User: The target is a SnoaL-like domain protein from Planctomycetia.

Target sequence: MPPAAHVAERFAQALDHEEYHAASKLLADDCVYTCRGSTYRGPEAIIDSYRGHGDAASRDFDGIEYESRVEERADGMAVIEFVDQLTHRGKSHTFTSQQVIEVGDDGLIRRIEHVDLPGQREALETFLRECGVQG

Starting minibinder: DDIIKELREAKDEFVKNPNAENLKKVYAVVEKARVRFPDNDKLLKKLERMFRRVFKISQAGGEENKERAEDLLLDIIDLVEKIIKYLRREDRQQ

Predicted structure:
Amino acid sequence: MPPAAHVAERFAQALDHEEYHAASKLLADDCVYTCRGSTYRGPEAIIDSYRGHGDAASRDFDGIEYESRVEERADGMAVIEFVDQLTHRGKSHTFTSQQVIEVGDDGLIRRIEHVDLPGQREALETFLRECGVQG
Amino acid sequence: DDIIKELREAKDEFVKNPNAENLKKVYAVVEKARVRFPDNDKLLKKLERMFRRVFKISQAGGEENKERAEDLLLDIIDLVEKIIKYLRREDRQQ
């Protein structure tokens, strides 16, 4: 059984490279993803949410680069820290967020909880406003 | 539009045989599409990067890379169909 951090790292790497079918294979059929008051159930809905954000970012910005870091928690859960590096109209911005990952006994991700970090959404909204992104 | 048909055909040829000759054909069509459909330039650049990435992965060899490349080809198919919808929308607005 791979540790939760190993599964989360594979998932984060797939998302960083926009390899959505590879990411989908790491999700349990009954996986639940909660993000900012929305709930996505099952691999198709979850991956469509990630793909939608990635495609919109590709259309809206001159550049976007993804990277991530994974931490192990003592309770057996993993935390992915996503770092989005945005460029648009000569301006640069870094947006950081976290997702808490629960991996089941079958080695598949069963729950994903998005966690906004203090100040990050406000700073991103300011950057978007300064760049005129309509999105 | 002839460029939209060319894009789909180049994608189909590359998916069937992801070799350097077919990658070059994809590059040529994508460049024509970027000129013709400027509103979708950035998304077309993303598509070009994905084709290049599949080619590099498949050239690296090994079973893990073969599976990764096959999965990424499915993502390319999905993206091409999405892009075509956007290109047709832009075409109607020109």

Expert: All structures and binding effects discussed here are computed, not measured.

User: What does K42V/R53P do to the binder?

Expert: It is predicted to impair binding severely. In the starting design, binder K42 lies against target F61 and forms a salt bridge with D62, while binder R53 touches target H17 and pairs with E19. The mutant has no reliable pose. Both positive charges are gone and proline probably disrupts helix 3, but their effects cannot be separated.

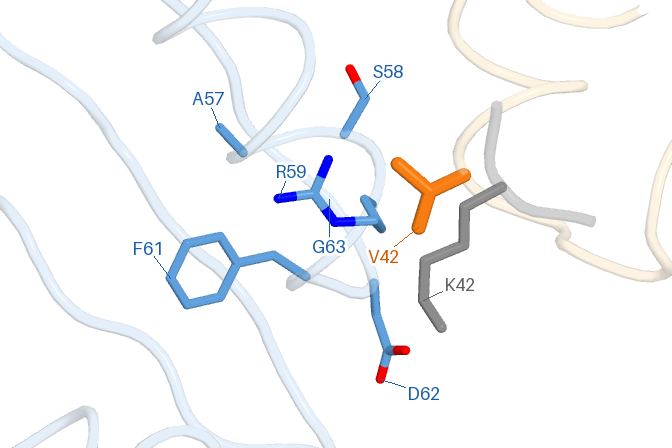
K42V near target R59, F61 and D62, with the old side chain gray, the new one orange and target residues blue. Dashes in these pictures mark polar contacts in a single prediction; the discussion ignores those that don't recur across predictions.

User: How about R68D/D75W?

Expert: The calculation strongly disfavors it and finds no dependable placement. On binder helix 4, R68 pairs with target E19, and D75 hydrogen-bonds to the backbone of target Y20 and H21 while bridging to R51. Aspartate at 68 would face another acid, and tryptophan is probably too bulky for the niche at 75.

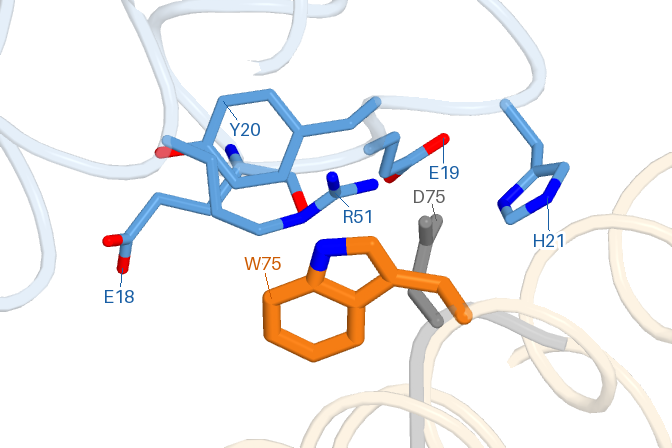
D75W laid onto the earlier design's pose, beside target Y20, H21 and R51.

User: And D39K/R53K?

Expert: This mutant comes out ahead in the prediction and becomes the incumbent. Binder K53 keeps the salt bridge to target E19 and gains a hydrogen bond to the backbone of H17. Binder D78 also gains one to target H21. Loop position 39 makes no lasting contact either way, so K53 is the likelier contributor, though it is not tested alone.

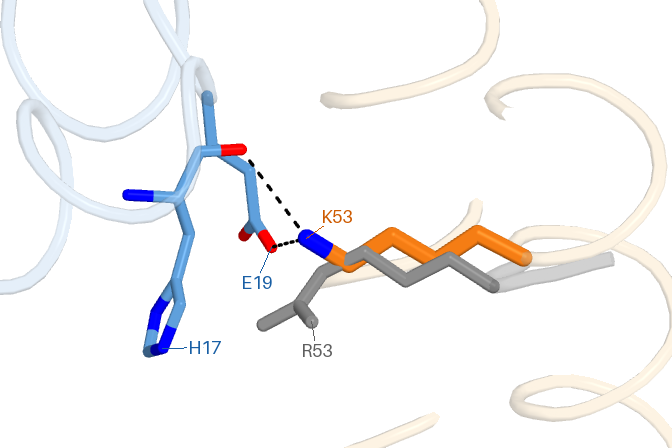
R53K with target H17 and E19.

User: What happens with D71Y/D75N?

Expert: The modelled interface deteriorates sharply, leaving no trustworthy pose. In the incumbent, binder D71 rests on target H21 and pairs with K25, and binder D75 pairs with target R51. The replacements remove both charges, and tyrosine adds bulk beside target H21. Either could be responsible.

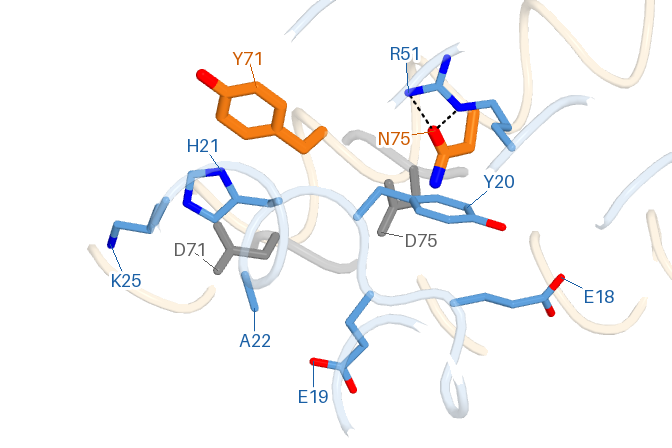
D75N and D71Y among target Y20, H21, K25 and R51.

User: What about K42E/L74F?

Expert: It is far inferior by the score. Binder position 42 trades its salt bridge with target D62 for a like charge close by. Binder F74 still sits on target H21, as leucine does, although binder D78 loses its hydrogen bond there. Repulsion at 42 is the most evident explanation.

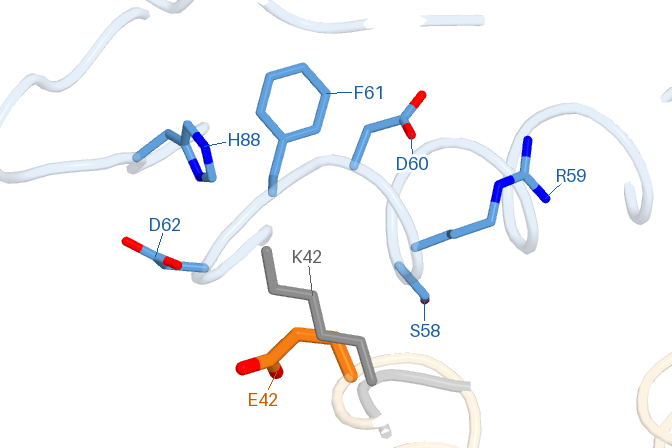
K42E near target R59, F61 and D62.

User: How does L74Q/K82R fare?

Expert: It falls far behind in the prediction, with no convincing pose. Glutamine makes the binder's contact with target H21 polar. Binder K82 pairs with target D55 but also lies near the positive R59, a conflict that arginine would retain. The contacts do not show which replacement matters more.

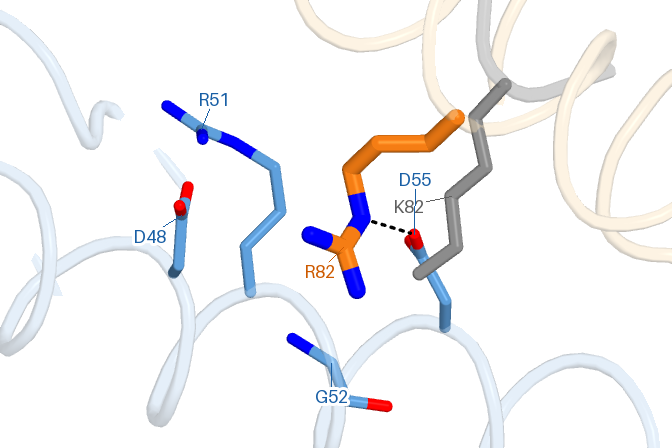
K82R beside target R51 and D55.

User: And K42R/E67R?

Expert: The prediction is essentially unchanged, so the incumbent stays. Binder R42 keeps the bridge to target D62 and adds hydrogen bonds to the backbone of R59 and F61. Binder position 67, however, loses its salt bridge with target K25. The gain and loss may cancel.

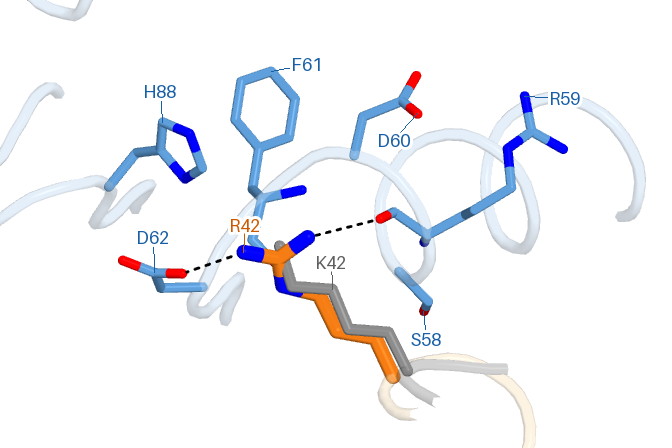
R42 from the K42R replacement, with target S58, R59, F61 and D62.

User: What does R68Q/Y86P do?

Expert: It is heavily disfavored by the calculation, and its placement is uncertain. Glutamine cannot preserve binder R68's salt bridge with target E19. Proline cannot make binder Y86's hydrogen bond to target R59, and may also distort helix 4.

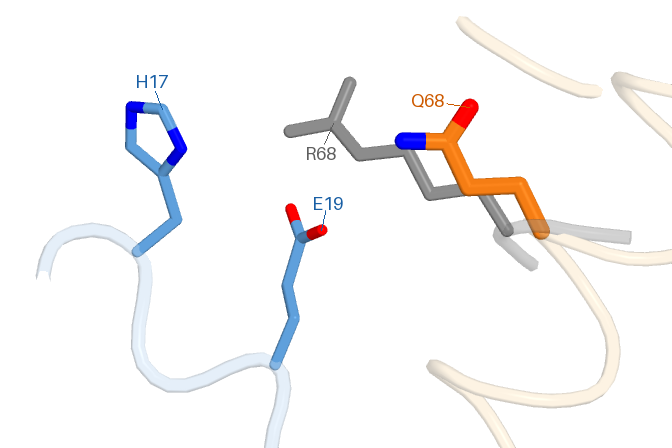
R68Q with target H17 and E19.

User: How about K82F/Y86D?

Expert: The modelled interface improves, making this the incumbent. Binder F82 still touches target D55, giving up the salt bridge but also removing a positive charge near target R59. Binder D86 turns tyrosine's hydrogen bond to that arginine into a salt bridge. Together they plausibly suit its charge better.

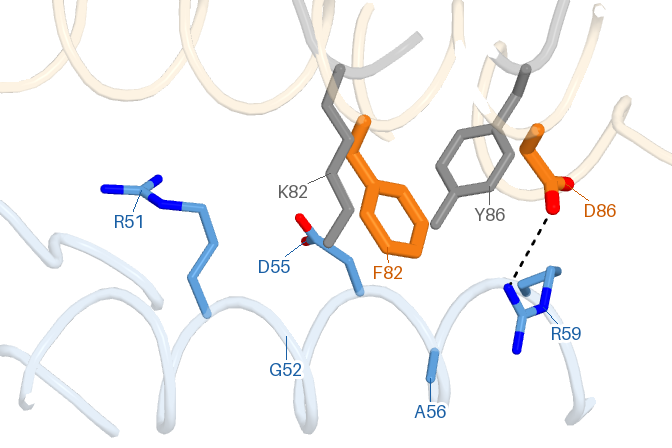
K82F and Y86D near target D55 and R59.

User: And D71N/F82A?

Expert: This pair is predicted to improve binding, and both replacements are carried forward. Binder N71 exchanges the salt bridge to target K25 for a hydrogen bond and now touches A22 as well as H21. Binder A82 only grazes target R51 and D55. The ring at 82 thus seems dispensable, though neither replacement can take sole credit.

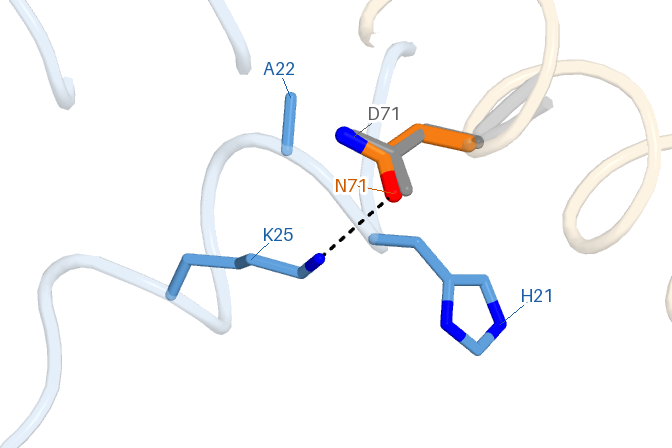
D71N with target H21, A22 and K25.

User: What about S58L/L73S in the binder?

Expert: It comes out level with the incumbent, which is retained. Neither position makes a consistent target contact before or after. Binder N71 slips off target H21 without an evident net cost.

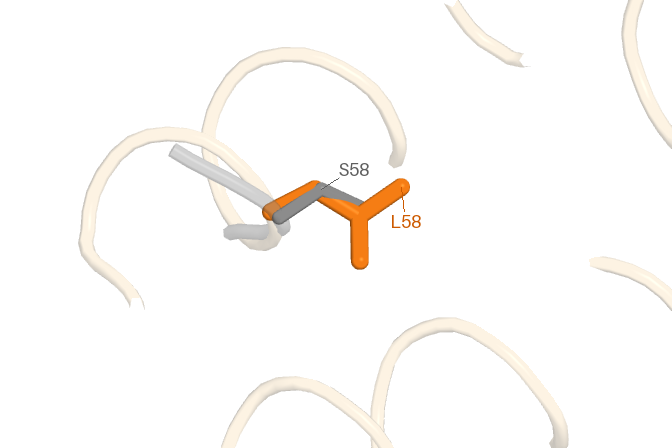
Binder S58L, with no target residue close enough to draw.

User: How does Q59K/E81N do?

Expert: The calculation finds little difference, and the incumbent stands. Both binder positions remain out of steady contact with the target, which probably explains why their altered charges matter so little.

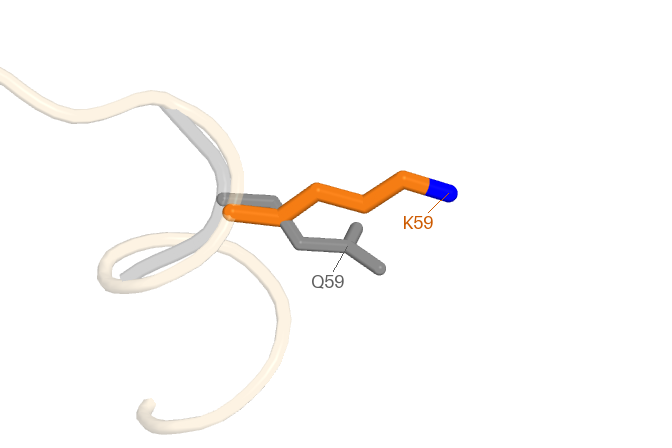
Binder Q59K, with no target residue near enough to show.

User: And E9R/I57F?

Expert: It is inferior by the score. Binder position 9, on helix 1, stays clear of the target, while F57 just brushes target E19. Binder R68 and D75 lose their packing against that glutamate, and binder N71 leaves target H21. The larger ring may nudge these neighbors out of place.

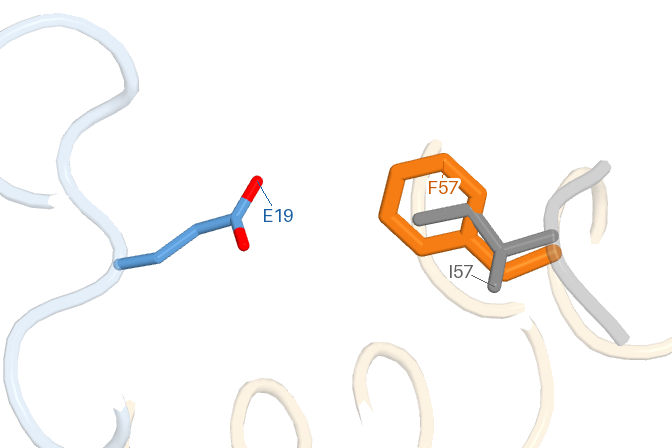
I57F beside target E19.

User: What happens with L74F/D75T?

Expert: This mutant is predicted to impair binding. Binder F74 stays on target H21, but T75 loses the backbone hydrogen bonds to target Y20 and H21, making one to the backbone of E18 instead. Binder K53's bridge to target E19 and binder N71's bond to target K25 also disappear. Threonine seems to anchor this loop differently, although phenylalanine may contribute.

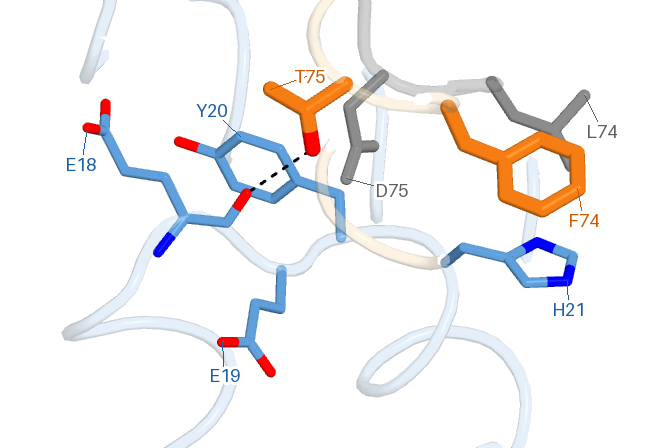
D75T and L74F against target E18, E19, Y20 and H21.

User: What about L43M/D75E?

Expert: The calculation disfavors it. Binder M43 keeps leucine's contacts with target D55 and R59 and adds S58. Binder E75 keeps the backbone hydrogen bonds and bridges to target R51, but no longer lies against E19, while binder N71 loses target A22. The longer acid may fit less well, but the contacts give no clear explanation.

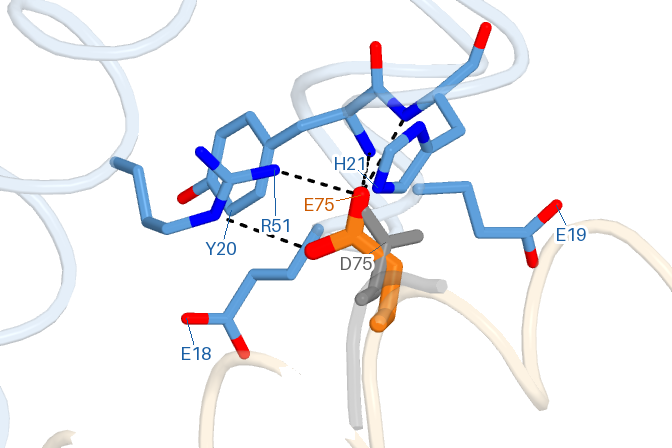
D75E with target E19, Y20, H21 and R51.

User: And R49L/L72I?

Expert: Predicted binding is about the same, so neither replacement is kept. Binder position 49 loses its salt bridge to target E18, while I72 presses on target E19, which leucine only skims. Either the changes offset each other or both are minor.

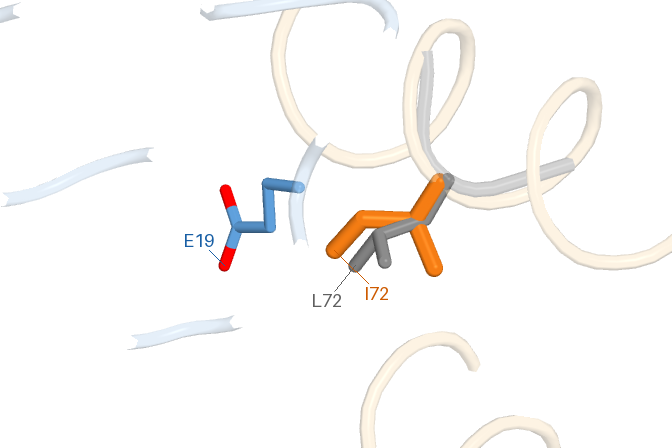
L72I beside target E19.

User: How about K56E/L79A?

Expert: It comes out behind in the prediction. Binder position 56 has no regular target contact, and alanine at 79 loses only a glancing one with target D55. Binder N71 also loses target A22, and binder D75 its packing on target E19. Leucine may support the binder's helices, but the direct contacts explain little.

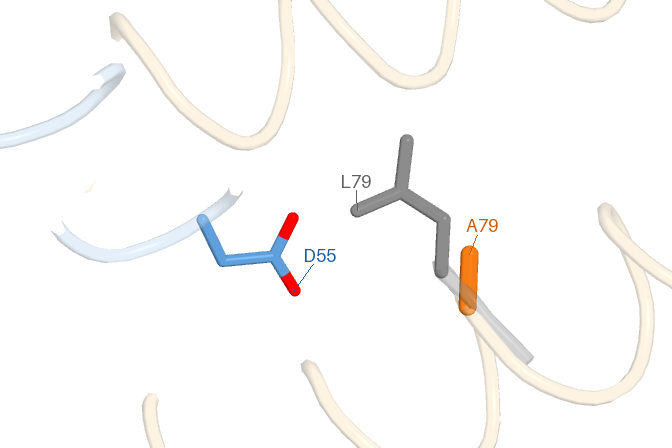
L79A near target D55.

User: What does L43F/D78K do?

Expert: The modelled interface deteriorates greatly. Binder F43 touches target D55 and R59 just as leucine does. Binder K78 loses aspartate's hydrogen bond to target H21 and puts a positive side chain against target R51. That charge reversal is the likelier cause, though it is not isolated.

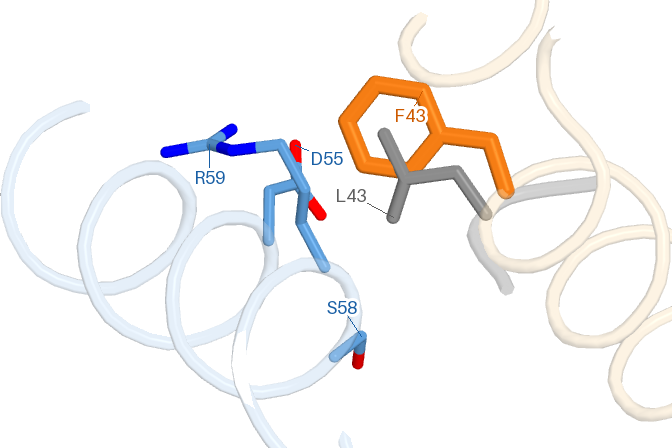
L43F with target D55, S58 and R59.

User: And K46E/D86W?

Expert: It is much inferior by the score and has no credible pose. Binder K46 bridges target E18 and D55 and hydrogen-bonds to S58, so glutamate would place an acid between two acids. Tryptophan at 86 also removes the salt bridge to target R59.

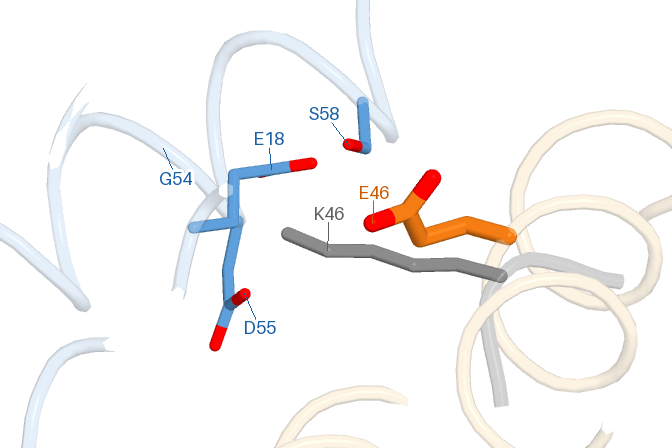
K46E laid onto the earlier design's pose, near target E18, D55 and S58.

User: Which design is best overall, and what does this target want?

Expert: The best is the incumbent carrying D39K/R53K/D71N/K82A/Y86D. It is predicted to bind far better than the start, with a confidently modelled interface.

Final sequence: DDIIKELREAKDEFVKNPNAENLKKVYAVVEKARVRFPKNDKLLKKLERMFRKVFKISQAGGEENKERAENLLLDIIDLVEAIIKDLRREDRQQ

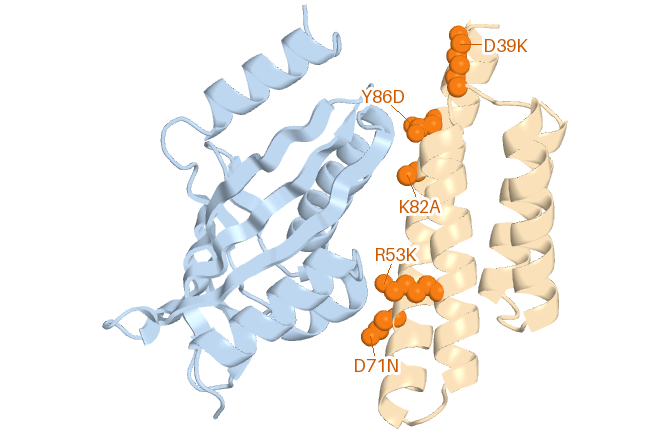
The final complex, with the target pale blue, the binder pale orange and side chains that differ from the start as orange spheres.

The predictions favor matching the target's charges along binder helices 3 and 4, although paired replacements leave individual contributions uncertain. Positive side chains suit binder 42 opposite target D62, binder 46 between target E18 and D55, and binder 53 and 68 around target E19. Acids suit binder 78, near target H21 and R51, and binder 86, opposite target R59.

At binder 75, they favor aspartate holding the backbone of target Y20 and H21, since every mutant that replaces it falls behind. The best design also has asparagine at 71 facing target K25, a small neutral residue at 82, and leucines at 43 and 74 lying against target R59 and H21, respectively. The calculations argue against charge reversals at 42, 46, 68 and 78, proline in the contacting helices, and bulky rings at 57, 71 and 75.